# Side-chain preferences of a minibinder against MsrA

Bacterial peptide methionine sulfoxide reductase MsrA repairs oxidised methionine in proteins. The site considered here is a largely hydrophobic helical surface bordered by loops.

Target sequence: MSRTDSTTLGGGCFWCLEAVFEMVPGVTGVKSGYTGGSVVNPSYNQVCGGSTGHAEVVQIDFDAGVVKFRELLEIFFVVHDPTTLNRQGNDVGTQYRSAIFHHTDGQRETALDLIRGLDKDGPWVDPIVTEVAPLEALLSGGRVS

Starting binder: DKREEFLELQRRFQDFLKIFAKNGHDNPAAKDEMLEFLESLLKKLEKFDPDSPWFKLFKRIVEIFADFLRRRRNQ

Folding the sequences together gives this model.
């Protein structure tokens, strides 16, 4: 029996995060979207403009027997800069913020424990500013080029 | 400083991810450029502490992308 679990992570452009997590053994699905903002039922243009407070995120479905939630977080922290408030490199705005939207209390506790360890012994000079919040609702992301 | 260099390597990898997401794995000309970029990144990673768990994990992630692109070249 597979041990299916899910989590929702933001760390810059969601297409970049999607590419990373699609390569991880044990990840069974990756879906791009938006969450964590205050505007309810925003239009696509409102979300893309960054005025809604929503973060660009990926929702990751995974087999917990193959990859652990903590391991997904370790990958997440390695592939983006978690120390820049409301930005990821040249992508400036609240939509590009570092965030963990947990699906369970266990995920919340694991995230906070990992962040405390990384603030103490991690590879960054500046403190981690990653938001840790419960997932409320995921707004579907569209691909637009 | 190792920490400043880690940030630089993260930024370079993010630049690669933007190229990868834009071009995908279906563009043969972009594939060679992306492999050169990843191989340059791996060379820099080899110069850092092999016992650092964060550099080891980062190197593993970069290698996954490189192996993915190499397999498609061989087909």
């Amino acid at each position: 029996m597979s041990r299916t679990d899910s989590t929702t992570l933001g760390g810059g452009c969601f297409w970049c995060l999607e590419a990373v997590f699609e390569m991880v053994p044990g990840v069974t699905g990756v879906k791009s979207g938006y969450t964590g903002g205050s505007v309810v039922n925003p239009s696509y243009n409102q979300v893309c403009g960054g005025s809604t407070g929503h973060a660009e995120v990926v929702q990751i479905d995974f087999d917990a027997g193959v990859v652990k939630f903590r391991e997904l977080l370790e990958i997440f922290f390695v592939v983006h800069d978690p120390t820049t408030l409301n930005r990821q490199g040249n992508d400036v705005g609240t939509q590009y913020r570092s965030a963990i939207f947990h699906h369970t209390d266990g995920q919340r506790e694991t995230a906070l424990d990992l962040i405390r360890g990384l603030d103490k012994d991690g590879p960054w000079v500046d403190p981690i500013v990653t938001e840790v919040a419960p997932l409320e609702a995921l707004l579907s992301g569209g691909r637009v080029s | 400083d190792k920490r400043e260099e880690f940030l630089e390597l993260q930024r370079r990898f993010q630049d690669f991810l933007k190229i990868f997401a834009k071009n995908g794995h279906d563009n043969p000309a972009a594939k060679d450029e992306m492999l050169e970029f990843l191989e340059s990144l791996l060379k820099k990673l080899e110069k850092f502490d092999p016992d650092s768990p964060w550099f080891k994990l980062f190197k593993r992630i970069v290698e996954i992308f490189a192996d993915f692109l190499r397999r498609r070249r061989n087909q």

The 75-residue binder uses helices 1 and 3 to cover the target around Trp15 to Met23, Glu74 to His80, and Leu118 to Val125. All structures and effects on binding described here are computed predictions, not laboratory measurements. Each variant is compared with the template, the best design so far, which stays unchanged unless stated otherwise.

## 1. Phe13 to Tyr, Leu57 to Phe

In helix 1, Phe13 touches target Val79; in helix 3, Leu57 meets target Glu74, Ile75 and Val78. The mutations are predicted to impair binding greatly. The binder shifts, Tyr13 makes only glancing contact, and Phe57 retains just target Glu74. Both sites may be too tight for larger side chains.

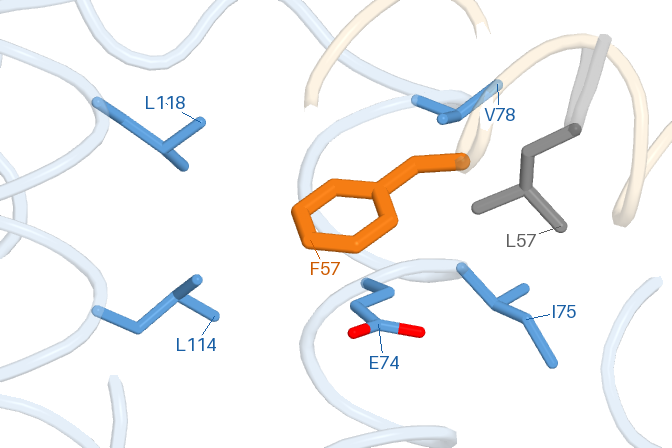
Leu57 to Phe near target Glu74, Ile75 and Val78, with the old side chain gray, the new orange and target residues blue. In every panel, a dashed line is a polar contact in that particular model; the text counts only contacts that most of the models share.

## 2. Ala21 to Val, Trp54 to Phe

Ala21 in helix 1 rests on target Trp15, and Trp54 in helix 3 on target Glu74, Val78, Leu118 and Pro123. This variant is predicted to improve binding and becomes the template. Val21 keeps its partner, while Phe54 exchanges target Glu74 for Phe77 and Trp124. Hydrophobic fit plausibly improves, though neither mutation can be credited alone.

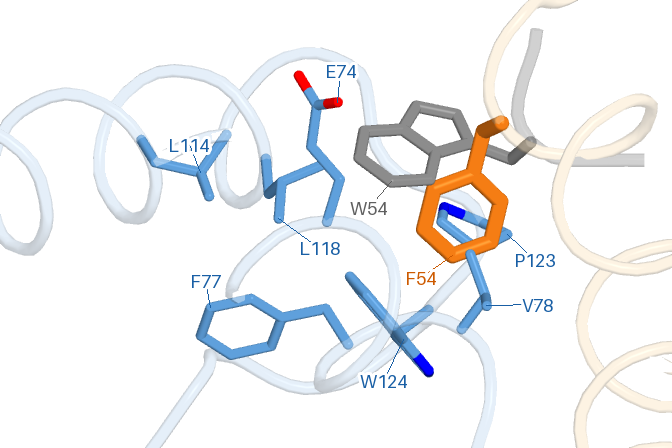
Trp54 to Phe among target Phe77, Val78, Leu118, Pro123 and Trp124.

## 3. Leu7 to Ile, Phe13 to Tyr

On helix 1, Leu7 and Phe13 contact target Asp81 and Val79, respectively. Predicted binding is severely impaired. Ile7 only grazes target Trp124, while Tyr13 stays on target Val79, where its hydroxyl may be costly to bury.

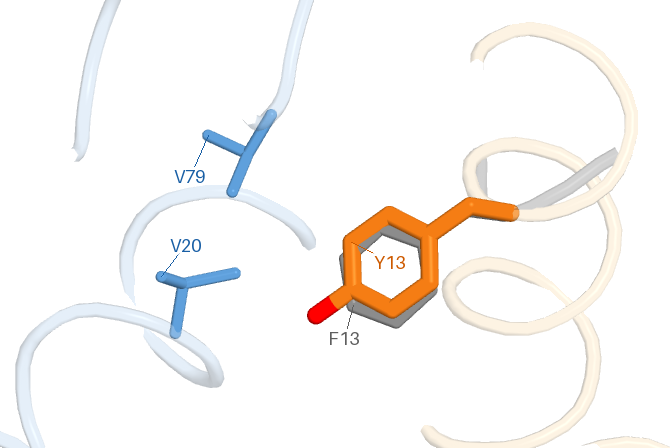
Phe13 to Tyr beside target Val20 and Val79.

## 4. Leu7 to Phe, Val21 to Ser

Leu7 lies against target Asp81, and Val21 against target Trp15. Replacing both is predicted to impair binding. Phe7 moves to target Trp124 and Ser21 keeps its partner, but binder Gln10 loses hydrogen bonds to target Phe77 and Trp124. The new ring may disturb the glutamine, and serine offers less nonpolar surface.

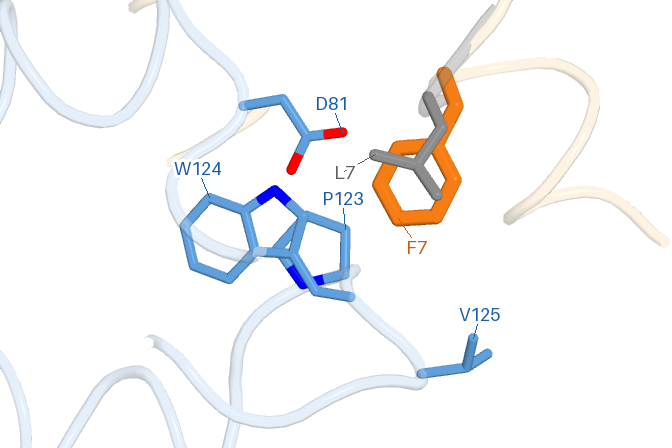
Leu7 to Phe near target Asp81, Pro123 and Trp124.

## 5. Gln10 to Phe, Leu17 to Ala

From helix 1, Gln10 hydrogen-bonds to target Trp124 and the backbone of target Phe77, Val78 and His80, while Leu17 covers target Cys16 and Val20. The pair is predicted to impair binding sharply. In a shifted pose, Phe10 touches target Val78, Pro123 and Trp124, and Ala17 has no lasting partner. Nonpolar contact probably cannot replace the glutamine's hydrogen bonds.

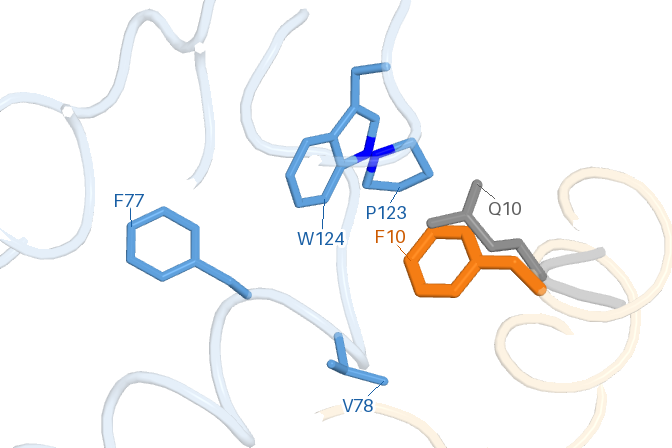
Gln10 to Phe near target Phe77, Val78, Pro123 and Trp124, with the old binder overlaid on the new pose.

## 6. Asp1 to Asn, Leu17 to Lys

The terminal Asp1 has no persistent partner, whereas Leu17 meets target Cys16 and Val20. A large impairment of binding is predicted. Asn1 remains free; Lys17 keeps the leucine's contacts and adds a hydrogen bond to the target's Val79 backbone. That bond may not repay the cost of partly burying a charge.

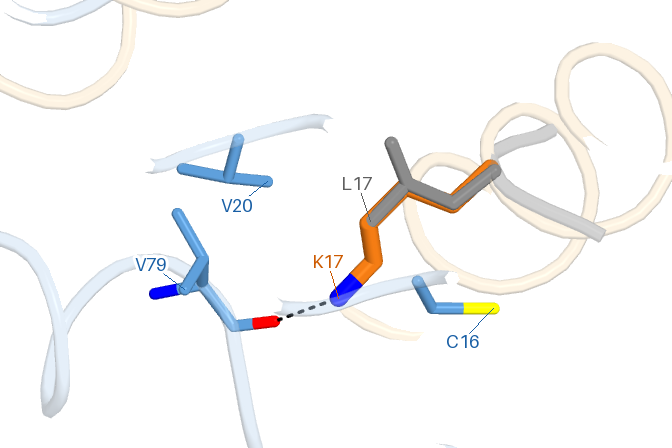
Leu17 to Lys among target Cys16, Val20 and Val79.

## 7. Phe54 to Tyr, Phe58 to Trp

Phe54 occupies a pocket of target Phe77, Val78, Leu118, Pro123 and Trp124; a turn along, Phe58 touches target Val78. Enlarging both is predicted to impair binding greatly. Trp58 keeps its contact, but Tyr54 retains only target Leu118 and Pro123. The hydroxyl or the bulkier neighbour may unseat the ring.

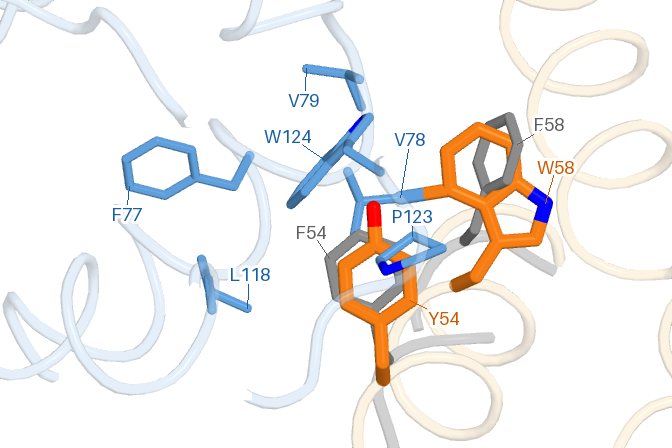
Phe54 to Tyr and Phe58 to Trp around target Val78, Leu118 and Pro123.

## 8. Leu17 to Gly, Phe58 to Val

Leu17 covers target Cys16 and Val20, and Phe58 covers target Val78. Shortening them is predicted to impair binding. Both replacements merely brush the target, suggesting unfilled space, and glycine may also destabilise helix 1.

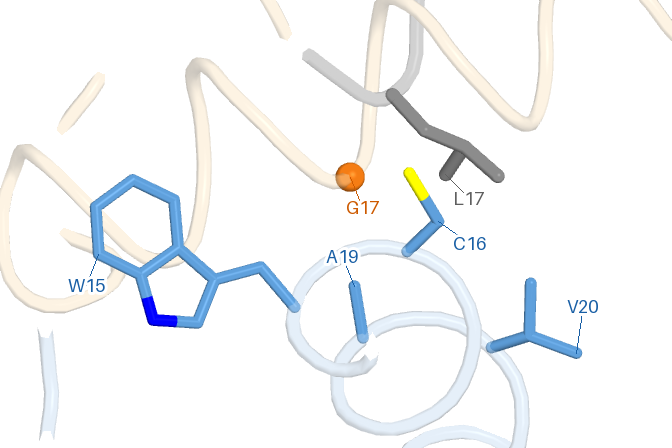
Leu17 to Gly opposite target Trp15, Cys16, Ala19 and Val20.

## 9. Glu33 to Asp, Lys43 to Arg

Both residues lie in helix 2, without sustained target contact. Predicted binding is essentially unchanged. The replacements preserve charge and also stay off the interface, which probably explains the tolerance.

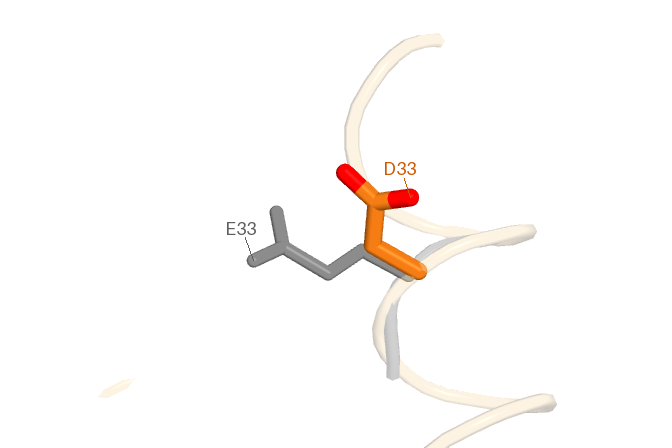
Glu33 to Asp, with no target residue near enough to show.

## 10. Leu57 to Phe, Ile64 to Met

Along helix 3, Leu57 meets target Glu74, Ile75 and Val78, and Ile64 meets target Met23. These mutations are predicted to impair binding. Met64 adds target Val24, but Phe57 loses target Ile75, as in variant 1. A rigid ring may fit here less well than leucine.

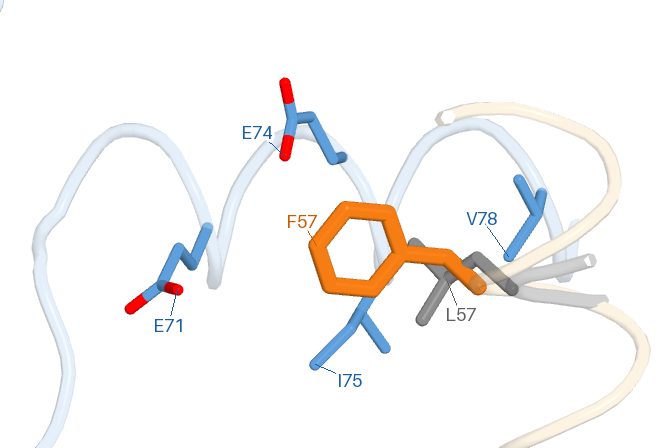
Leu57 to Phe beside target Glu74, Ile75 and Val78.

## 11. Lys18 to Tyr, Phe54 to Met

Lys18 in helix 1 touches target Cys16 and forms a salt bridge with target Asp91; Phe54 fills its pocket. The prediction leaves binding about the same. Tyr18 loses the bridge, while Met54 preserves the pocket contacts. Flexible methionine seems an adequate filler, and the bridge is either dispensable or offset by gains elsewhere.

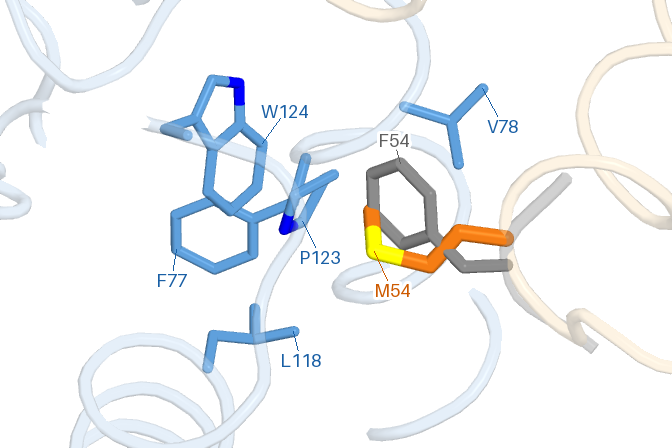
Phe54 to Met among target Phe77, Val78, Leu118, Pro123 and Trp124.

## 12. Gln14 to Asp, Phe65 to Tyr

Gln14 in helix 1 hydrogen-bonds to the target's Val79 backbone, and Phe65 in helix 3 spans target Ala19, Val20 and Met23. The pair is predicted to impair binding severely. Asp14 loses the bond, and Tyr65 retains only target Met23. Aspartate lacks glutamine's donor group, and a hydroxyl probably suits the nonpolar patch poorly.

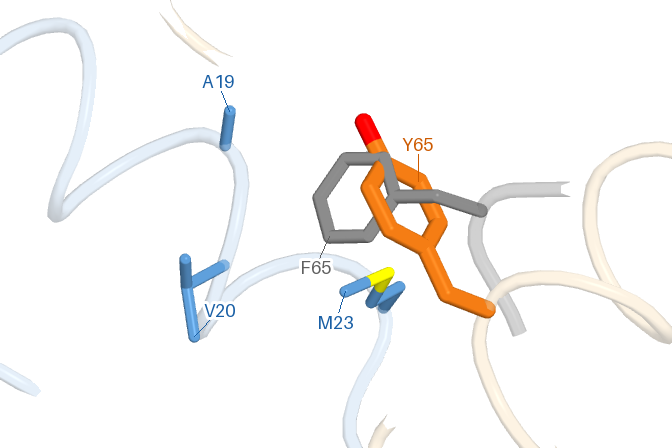
Phe65 to Tyr near target Ala19, Val20 and Met23.

## 13. Leu17 to Asn, Asp32 to Ser

Leu17 rests on target Cys16 and Val20; Asp32 in helix 2 has no stable target partner. The mutations are predicted to improve binding, and both enter the template. Ser32 stays off the interface, while Asn17 hydrogen-bonds to the target's Cys16 backbone and binder Phe13 reaches target Val20. A compact, neutral amide may add a bond while its neighbour covers the nonpolar surface. Binder Gln10 loses its bond to target Trp124, which therefore appears dispensable.

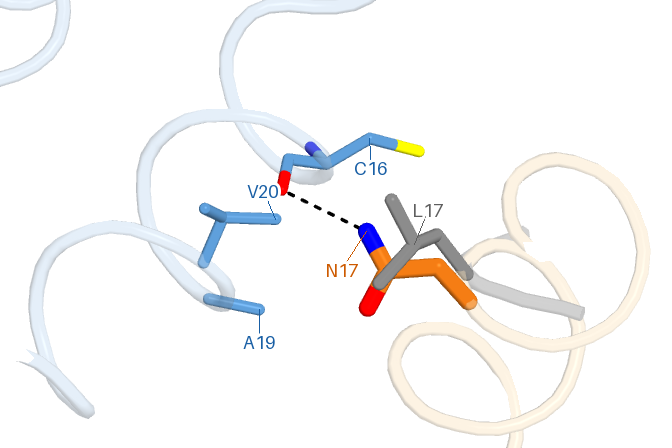
Leu17 to Asn beside target Cys16, Ala19 and Val20.

## 14. Arg3 to Lys, Phe54 to Trp

Arg3 in helix 1 touches target Pro123, and Phe54 now meets target Val78, Leu118, Pro123 and Trp124. Little change in binding is predicted. Lys3 keeps its partner. Trp54 trades target Val78 and Trp124 for Gly122 and Asp121, and a hydrogen bond to the latter's backbone may compensate.

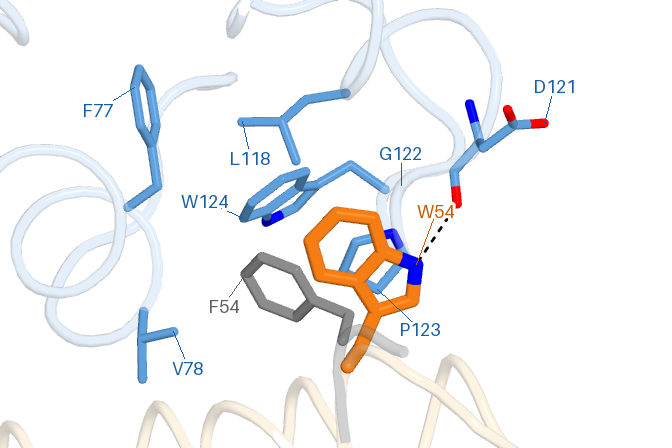
Phe54 to Trp near target Leu118, Asp121, Gly122 and Pro123.

## 15. Phe58 to Tyr, Phe65 to Ile

Phe58 contacts target Val78, and Phe65 spans target Val20, Met23 and Val79. Predicted binding is greatly impaired. Tyr58 holds its contact, but Ile65 reaches only target Met23. Lost reach, a buried hydroxyl, or both could be responsible.

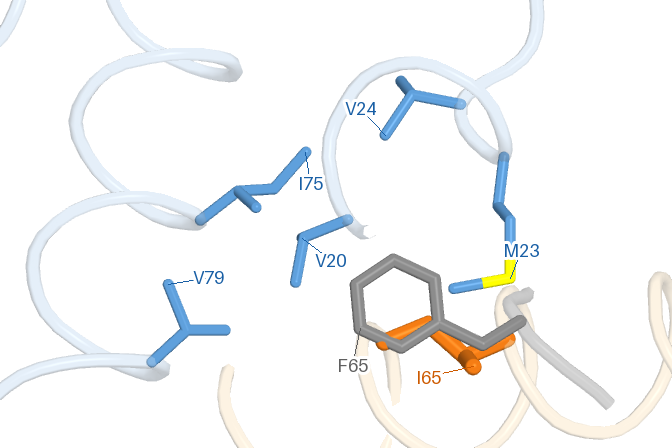
Phe65 to Ile among target Val20, Met23 and Val79.

## 16. Phe54 to Leu, Phe68 to Arg

Phe54 sits in its pocket, while Phe68, late in helix 3, lies on target Glu22 and Met23. This combination is predicted to impair binding. Leu54 keeps the same partners; Arg68 loses target Glu22 but hydrogen-bonds to the target's Met23 backbone. That bond may not offset the loss of aromatic surface.

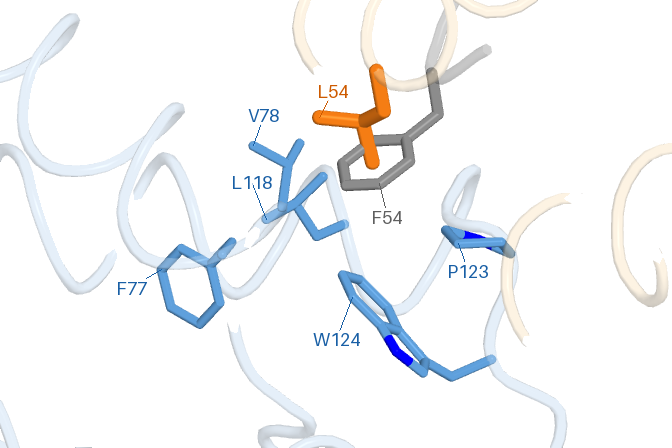
Phe54 to Leu among target Val78, Leu118, Pro123 and Trp124.

## 17. Arg3 to Trp, Gln10 to Lys

Arg3 touches target Pro123, and Gln10 bonds to the backbone of target Phe77, Val78 and His80. The mutations are predicted to impair binding sharply. Both replacements retain these partners, so local contacts do not explain the result. Burying lysine's charge is one possible cost.

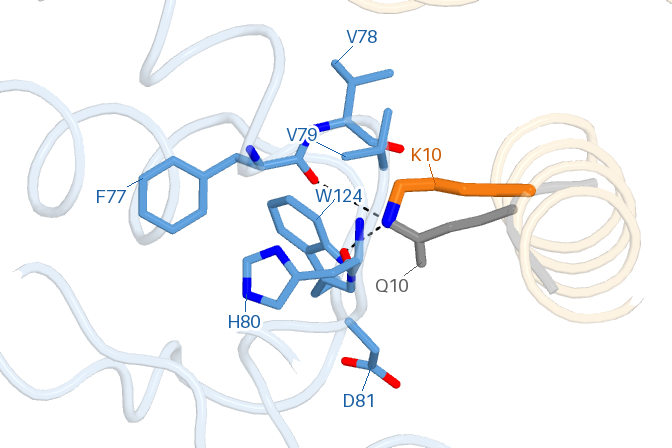
Gln10 to Lys beside target Phe77, Val78 and His80.

## 18. Phe20 to Leu, Leu57 to Arg

Phe20 in helix 1 covers target Ala19 and Met23, and Leu57 meets target Glu74 and Val78. Binding is predicted to be heavily impaired. Leu20 loses steady contact, while Arg57 gives up target Val78 and forms a salt bridge with target Glu74. The charge pair apparently cannot replace the hydrophobic packing.

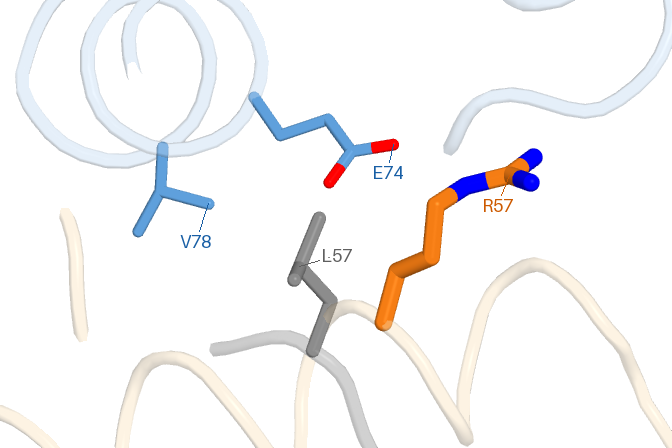
Leu57 to Arg near target Glu74 and Val78.

## The final design and the target's preferences

Variant 13 is the best design overall, carrying Leu17 to Asn, Ala21 to Val, Asp32 to Ser and Trp54 to Phe. Together these are predicted to improve binding greatly over the start, and the interface is modelled with confidence.

Final binder: DKREEFLELQRRFQDFNKIFVKNGHDNPAAKSEMLEFLESLLKKLEKFDPDSPFFKLFKRIVEIFADFLRRRRNQ

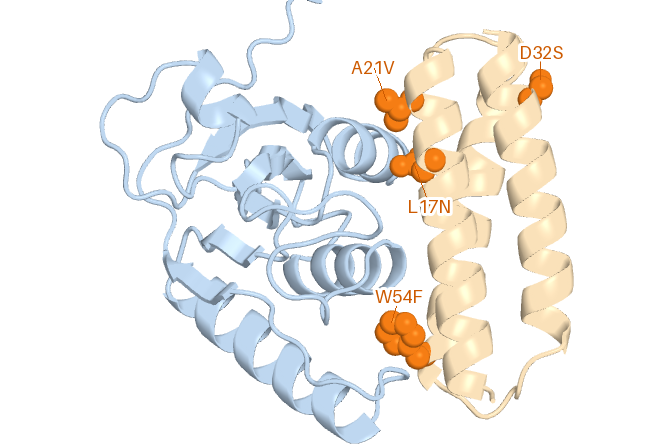
The final complex, with the target pale blue, the binder pale orange and side chains that differ from the start as orange spheres.

Because mutations come in pairs, preferences at single positions are inferences. On binder helix 1, the predictions favor neutral amides: Gln10 against the backbone of target Phe77, Val78 and His80, Gln14 by target Gln88, and Asn17 against the target's Cys16 backbone. Nonpolar residues flank them, with Phe13 on target Val20 and Val79, Phe20 on target Ala19 and Met23, and Val21 on target Trp15.

On binder helix 3, they favor Leu57 and Phe58 over target Val78, and Phe65 and Phe68 around target Met23. Binder position 54 suits a sizeable hydrophobic residue such as phenylalanine, with methionine and tryptophan apparently tolerated.

The predictions disfavor charge at binder positions 10, 14, 17, 57 and 68, tyrosine at 13, 54, 58 and 65, a ring at 57, and smaller side chains at 20, 58 and 65. Overall, they favor closely fitted hydrophobic surfaces, with uncharged hydrogen-bonding groups where the target exposes its backbone.